The target is a carrier domain-containing protein from Actinomycetes.

Target sequence: MTELDDTASVVLNTLSEVLGKPIGELRAREALATHGWDSLSSLEALSRLESRLAVTLDLRAYHAAHTVTALIDLVAAAATSNAGAGRRG

Starting minibinder sequence: PNYSSGMSRAETEQFVADSEDYLEKNPGHPYADDVREFLKLTAEAVKRDAPAKRIKLAVRMAEALLN

Nothing here is measured in a lab: every structure and every effect is a computational prediction.

The first design puts tyrosine in place of Leu65, on the binder's third helix, and predicted binding is reduced relative to the starting baseline. Leucine rests against the target's His63. Tyrosine hydrogen bonds to that histidine and also reaches the target's Arg60, while binder Phe38 picks up a His63 contact. However, binder residues Tyr31 and Asp34 both lose their hold on His63, which suggests that the larger ring displaces more than it adds.

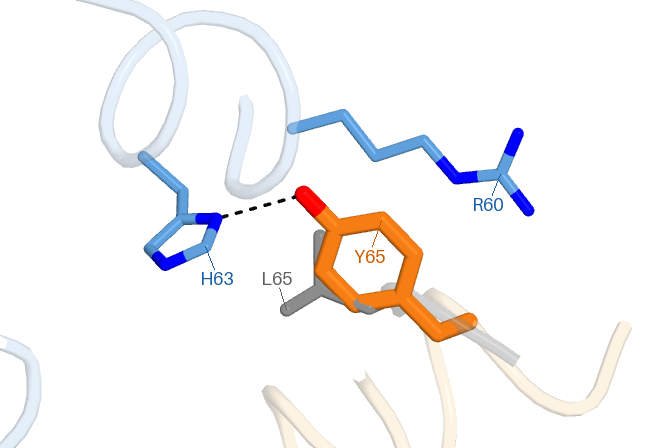
Tyrosine in place of Leu65 beside target Arg60 and His63, with the old side chain in gray, the new one in orange and target residues in blue. These views use one predicted model apiece and draw its polar contacts as dashes; the discussion ignores those that don't recur across predictions.

Two mutations on the second helix come next, glutamate in place of Asp34 and tryptophan in place of Phe38. The predicted effect is strongly negative. In the baseline, Asp34 hydrogen bonds to target His63, and Phe38 lies against target Ser39 and Leu43. The mutated binder cannot be placed reliably on the target. Both replacements are larger, so crowding is plausible, but neither can be blamed alone.

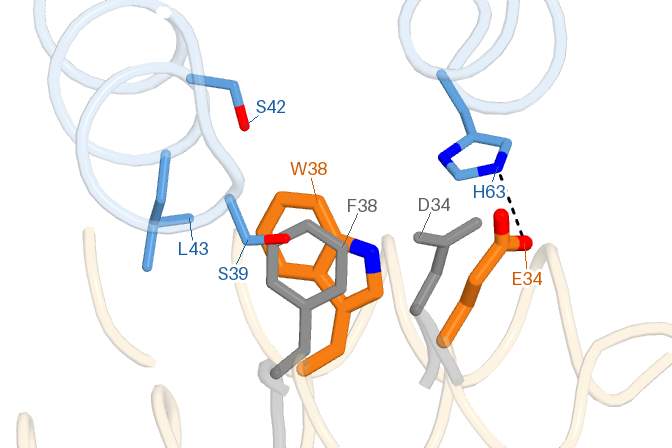
Glutamate in place of Asp34 and tryptophan in place of Phe38, with target Ser39, Ser42, Leu43 and His63.

With phenylalanine in place of Leu65, the modelled interaction gets weaker. Like tyrosine, this ring touches target Arg60 as well as His63, and binder Phe38 gains a His63 contact while Tyr31 loses one. This time the binder's Asp34 keeps its hydrogen bond. The shared problem therefore seems to be aromatic bulk near the histidine, with or without a hydroxyl group.

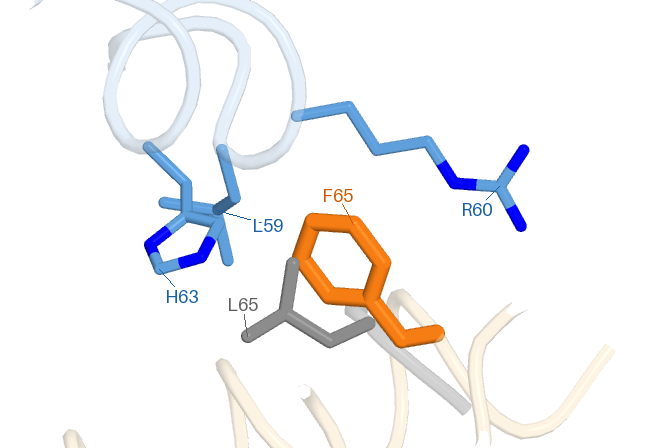
Phenylalanine in place of Leu65, near target Leu59, Arg60 and His63.

The next design has glutamine in place of Phe38 and methionine in place of Leu41, both on the second helix. Predicted binding is reduced. Methionine keeps leucine's contacts with target Ser39, Leu40 and Leu43, and binder Tyr31 gains one with target Arg60, but glutamine only grazes the Ser39 and Leu43 surface that phenylalanine covers. Losing that nonpolar cover is the likelier cause, although the two mutations are not tested separately.

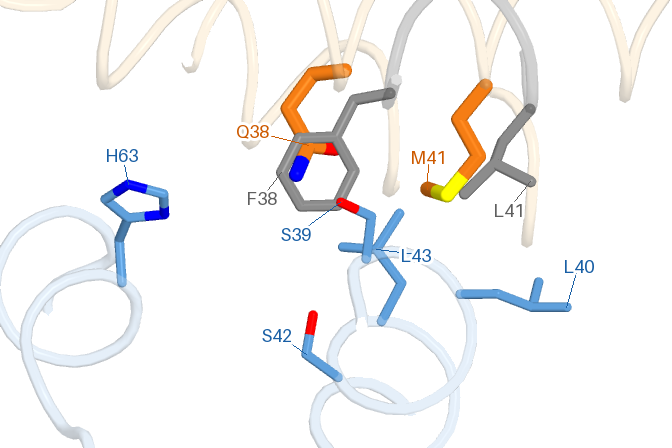
Glutamine in place of Phe38 and methionine in place of Leu41, with target Ser39, Leu40 and Leu43.

Valine in place of the binder's Leu57, on the third helix, has a positive predicted effect. Leucine touches target Leu43, Leu46 and Ser47, and the shorter valine keeps only the last two. New contacts appear elsewhere: binder Ala58 meets target Leu43, binder Glu37 meets target Ser39, and binder Lys53 hydrogen bonds to target Ser51. A smaller side chain may let the surrounding surfaces settle together more closely. This design becomes the baseline.

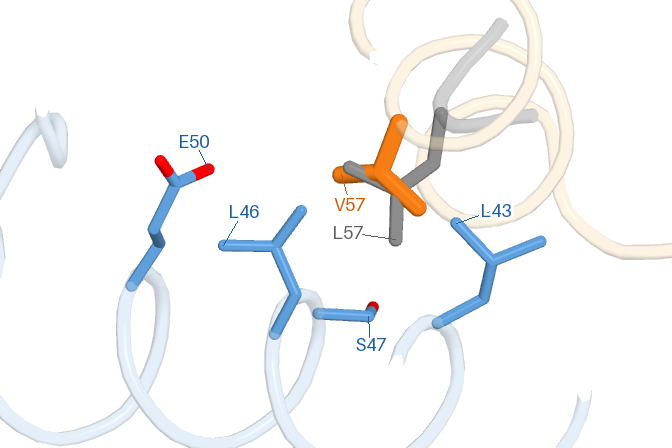
Valine in place of binder Leu57, facing target Leu43, Leu46, Ser47 and Glu50.

Tryptophan in place of Tyr31, in a loop, is paired with isoleucine in place of the binder's Arg60, on the third helix. The modelled interaction gets weaker. Tryptophan touches target His63 as tyrosine does, and isoleucine preserves arginine's contact with target Leu59. What disappears is the salt bridge to target Glu50, which an uncharged side chain cannot form. That loss probably matters, though the larger loop residue could also contribute.

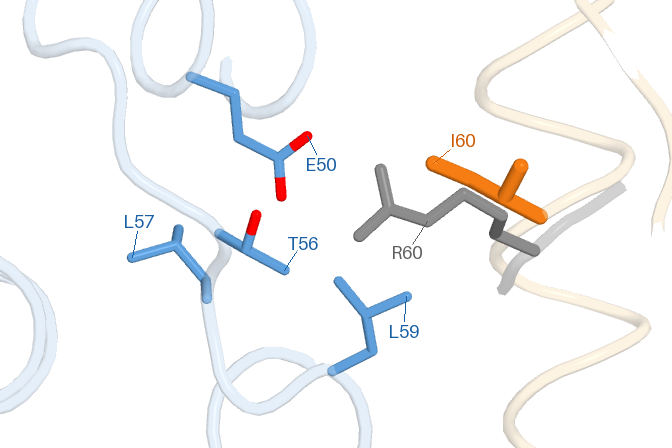
Isoleucine in place of binder Arg60, with target Glu50, Thr56, Leu57 and Leu59.

When the second helix carries leucine in place of Asp34, predicted binding is greatly reduced. Leucine still touches target His63 but has no polar group to replace aspartate's hydrogen bond, and binder Glu37 also loses contact with target Ser39. Since the two side chains are broadly similar in shape, the result suggests that the histidine needs a polar partner here.

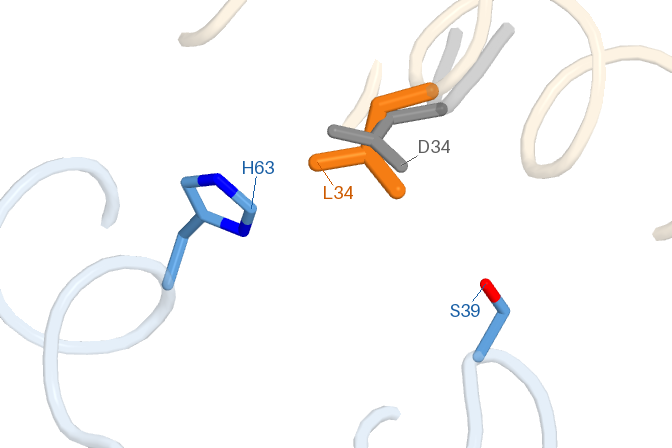
Leucine in place of Asp34, with target Ser39 and His63.

Another design changes the third helix twice, with valine in place of Lys53 and glutamine in place of Leu65. Its predicted effect is strongly negative. Valine cannot make lysine's hydrogen bond to target Ser51 and only brushes Ser47. Glutamine stays against target His63, but offers a polar amide where leucine offers hydrocarbon. Binder Ala58 also comes away from target Leu43. Either mutation, or both, could account for the drop.

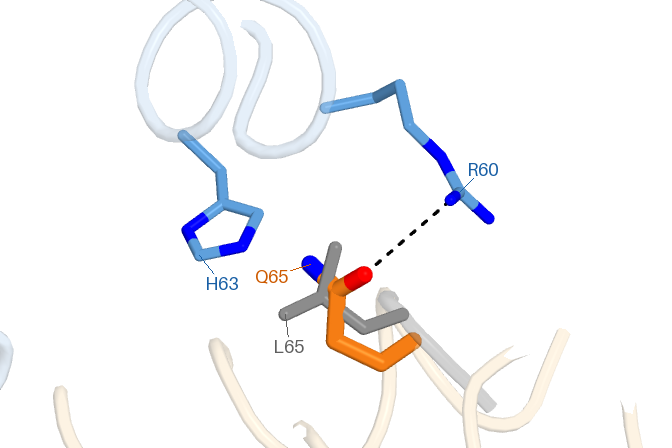
Glutamine in place of Leu65, beside target Arg60 and His63.

Serine in place of Val57, together with leucine in place of Ala64 on the same helix, makes the modelled interaction weaker. Serine retains valine's contact with target Leu46 but not with Ser47. Leucine lies against target Leu59 and Arg60, yet lacks the backbone hydrogen bond that alanine makes to that arginine. Nearby, binder Met61 shifts from target Tyr62 to Leu46 and His63, and binder Asp34 no longer sits snugly against His63. The pair appears to disturb how the helix is seated.

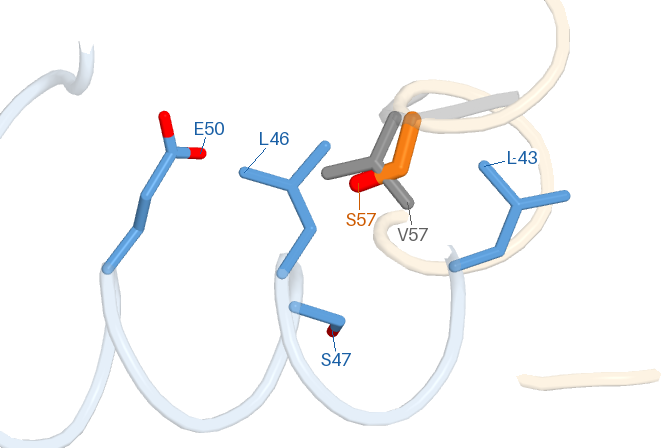
Serine in place of Val57, with target Leu43, Leu46, Ser47 and Glu50.

On the first helix, a design puts leucine in place of Glu20, and predicted binding is sharply reduced. Glutamate has no consistent contact with the target, and leucine only skims its His63. Elsewhere, binder Leu41 loses target Leu40, and binder Lys53 loses its hydrogen bond to target Ser51. The local contacts do not explain so large an effect, which may arise indirectly through the binder's fold or orientation.

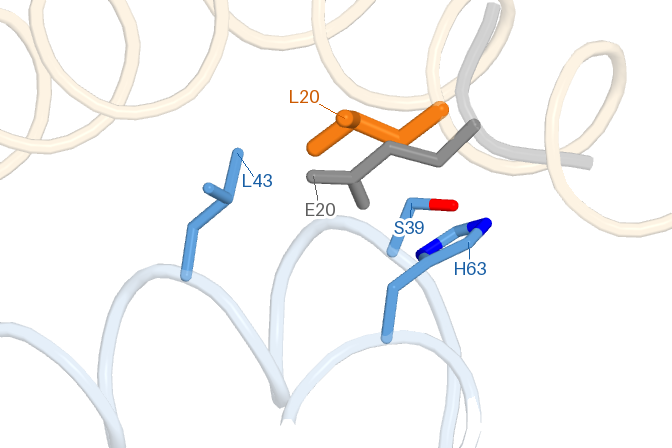
Leucine in place of Glu20, with the old binder overlaid on the new pose and target Ser39, Leu43 and His63 drawn.

With histidine in place of Leu41, on the second helix, the modelled interaction gets stronger. Histidine keeps leucine's contacts with target Ser39, Leu40 and Leu43 and adds a hydrogen bond to Ser39. Its ring seems well suited to this mixed patch, offering a flat face for the leucines and a polar nitrogen for the serine. Binder Met61 also trades target Tyr62 for Leu46 and His63. His41 joins Val57 in the baseline.

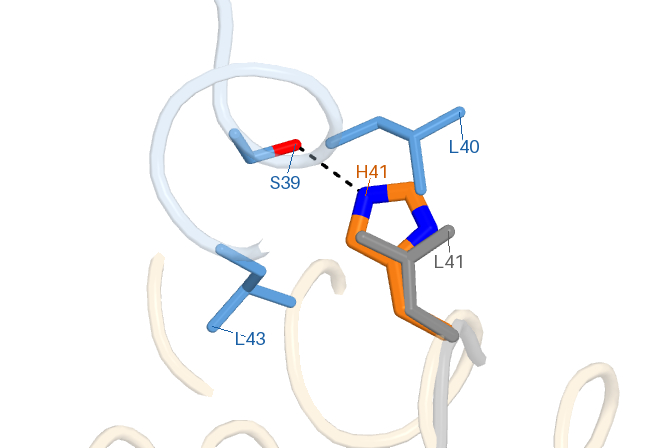
Histidine in place of Leu41, against target Ser39, Leu40 and Leu43.

Putting leucine in place of both Met61 and Ala64, on the third helix, has a strongly negative predicted effect. In the baseline, methionine reaches among target Leu43, Leu46, Leu59 and His63, while alanine sits against target Leu59 and makes a backbone hydrogen bond to target Arg60. The new design finds no dependable position on the target. A branched leucine may not fit where the flexible methionine does, and the other leucine may crowd the space that alanine occupies, but their effects cannot be separated.

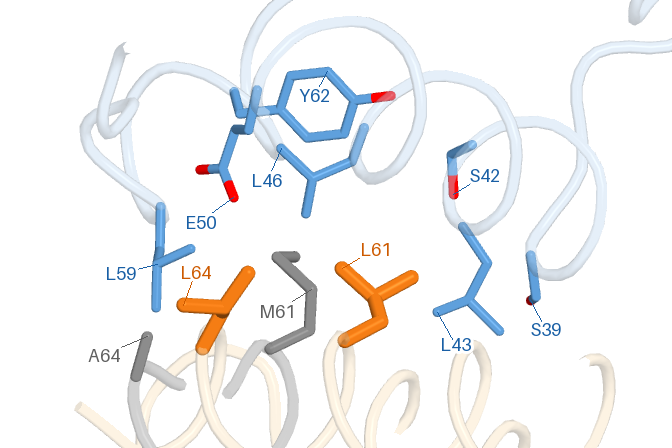
Leucine in place of both Met61 and Ala64, with target Leu43, Leu46, Leu59 and Tyr62.

Serine in place of Asp34 leaves predicted binding essentially unchanged. The smaller side chain gives up aspartate's packing against target His63 but still hydrogen bonds to it. Set beside the leucine result at this position, this suggests that the hydrogen bond matters more than either the negative charge or the packing. The baseline keeps aspartate.

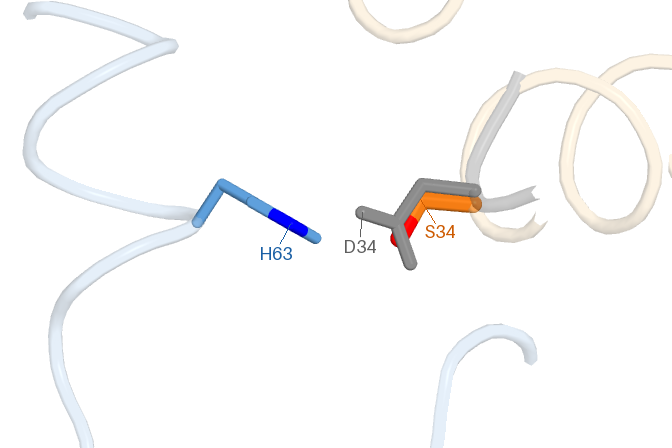
Serine in place of Asp34, next to target His63.

The next design combines valine in place of Thr12, on the first helix, with phenylalanine in place of Arg54, on the third. Predicted binding is improved. Position 12 makes no consistent target contact before or after. Arginine forms a salt bridge with target Glu44, whereas phenylalanine rests against that glutamate and also covers target Leu40 and Leu43. Burying those leucines is plausibly worth more than the charge pair. Binder Met61 meanwhile returns to target Tyr62 and leaves Leu46 and His63. Both mutations enter the baseline.

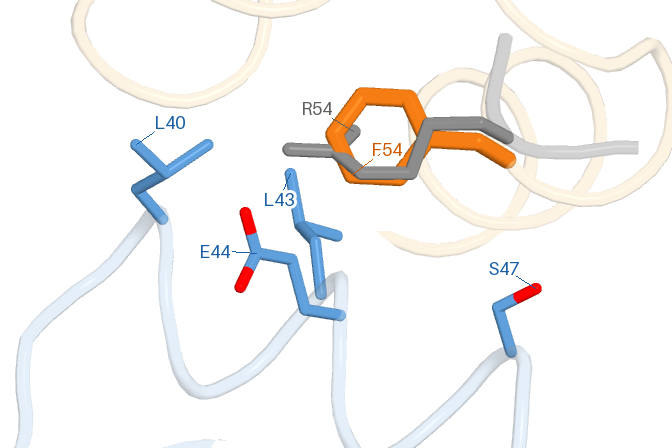
Phenylalanine in place of Arg54, with target Leu40, Leu43, Glu44 and Ser47.

With arginine back in place of Phe54 and Val12 retained, the modelled interaction gets weaker. The salt bridge to target Glu44 returns, but this position no longer touches target Leu40 or Leu43. Because only one residue changes, the comparison isolates a predicted benefit of phenylalanine over arginine, probably from nonpolar packing. It does not show whether Val12 contributes anything, and the baseline keeps both.

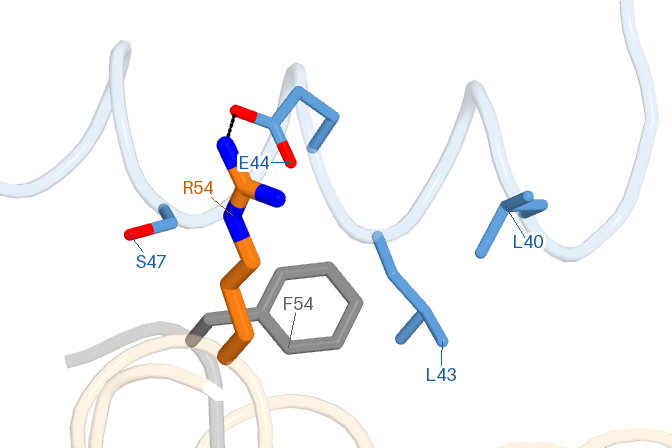
Arginine in place of Phe54, facing target Leu40, Leu43, Glu44 and Ser47.

Serine in place of Pro1, at the binder's N-terminus, comes with aspartate in place of Glu37, on the second helix. The predicted effect is positive. Neither proline nor serine stays in contact with the target. Glutamate hydrogen bonds to target Ser39 in the current baseline, while the shorter aspartate hardly reaches it. The contacts therefore offer no explanation for the gain, and neither mutation can take the credit alone. Both are carried forward.

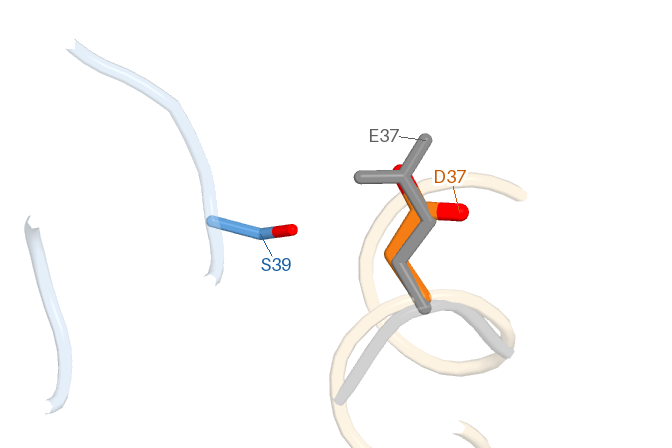
Aspartate in place of Glu37, near target Ser39.

When the third helix has glutamate in place of both Phe54 and Met61, predicted binding is greatly reduced. Phenylalanine covers target Leu40, Leu43 and Glu44, and methionine lies against target Leu43, Leu59 and Tyr62. After the mutations, no reliable arrangement of the complex emerges. A likely reason is the cost of burying charges against a largely nonpolar surface, perhaps compounded by repulsion between binder Glu54 and target Glu44.

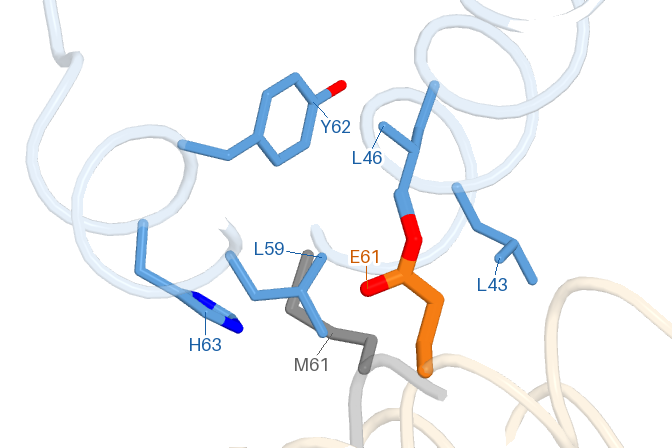
Glutamate in place of Met61, with target Leu43, Leu46, Leu59, Tyr62 and His63.

Glutamine in place of Val57, combined with tyrosine in place of Leu65, makes the modelled interaction much weaker. Glutamine keeps valine's contact with target Leu46 and swaps packing against Ser47 for a hydrogen bond. Tyrosine again touches target Arg60 and hydrogen bonds to His63, and again binder Tyr31 and Asp34 lose that histidine. Tyr31 moves to target Arg60, and binder Met61 adds target Leu46 and His63. The new hydrogen bonds apparently do not make up for the disruption, to which the longer, polar residue at position 57 may contribute.

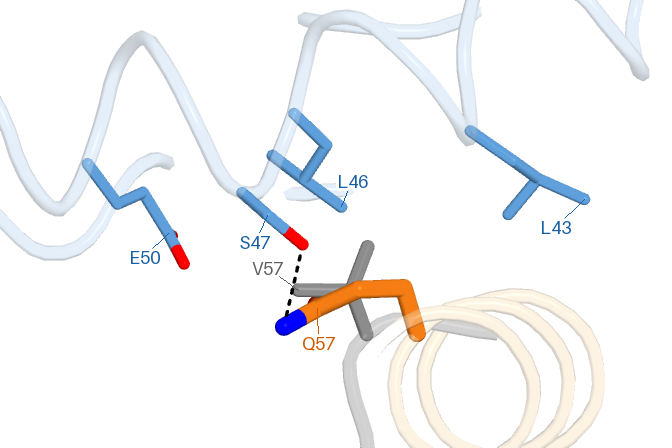
Glutamine in place of Val57, with target Leu43, Leu46, Ser47 and Glu50.

A design with isoleucine in place of Thr42, on the second helix, and glutamate in place of Phe54 has a negative predicted effect. Binder position 42 has no lasting target contact in either form. Glutamate keeps none of phenylalanine's contacts with target Leu40, Leu43 and Glu44, which is the more evident explanation, although isoleucine could act indirectly. The drop is smaller than when Glu54 is paired with Glu61, hinting that binder Met61 matters in its own right.

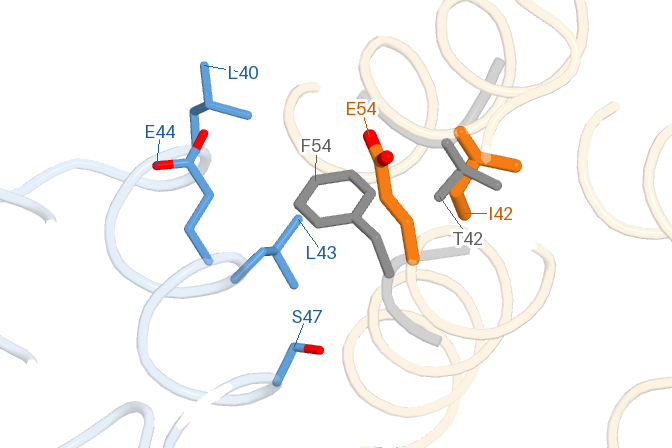
Glutamate in place of Phe54 and isoleucine in place of Thr42, with target Leu40, Leu43, Glu44 and Ser47.

The best design overall is the baseline carrying Ser1, Val12, Asp37, His41, Phe54 and Val57. Its predicted binding is greatly improved over the starting minibinder, and its interface is modelled with confidence.

Final minibinder sequence: SNYSSGMSRAEVEQFVADSEDYLEKNPGHPYADDVRDFLKHTAEAVKRDAPAKFIKVAVRMAEALLN

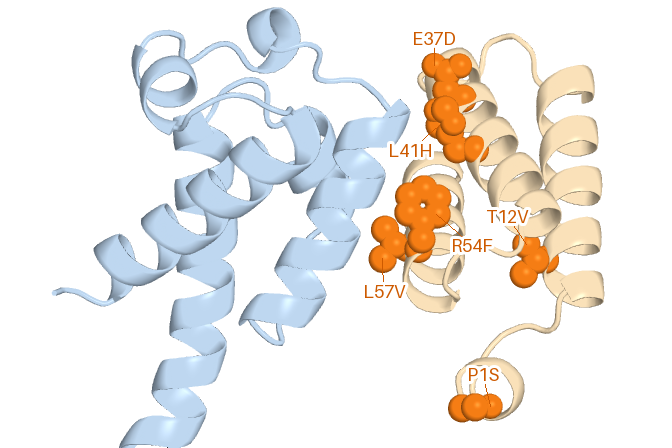
The whole final complex, with the target in pale blue, the binder in pale orange and the side chains that differ from the start as orange spheres.

Against this target, the predictions favor a binder whose second and third helices cover target Leu40, Leu43, Leu46 and Leu59 with nonpolar side chains of fitting size. On the binder, that means phenylalanine at 38 and 54, a compact valine at 57, a flexible methionine at 61 and small alanines at 58 and 64. Around this core they favor well-placed polar groups: histidine at 41 for target Ser39, aspartate or serine at 34 for target His63, lysine at 53 for target Ser51 and arginine at 60 for target Glu50. Binder Tyr31 and Leu65 flank target His63, while binder Ala64 and Asn67 make backbone hydrogen bonds to target Arg60.

The predictions disfavor an aromatic ring at binder position 65, leucine at 34 or 20, and a charged residue at 54. Paired mutations give less certain warnings against enlarging 34, 38 or 64, making 38, 57 or 65 polar, replacing Met61 with leucine or glutamate, and removing the polar contacts at 53 and 60. An added hydrogen bond appears to help when the surrounding packing survives, as with His41, and not when it displaces existing partners.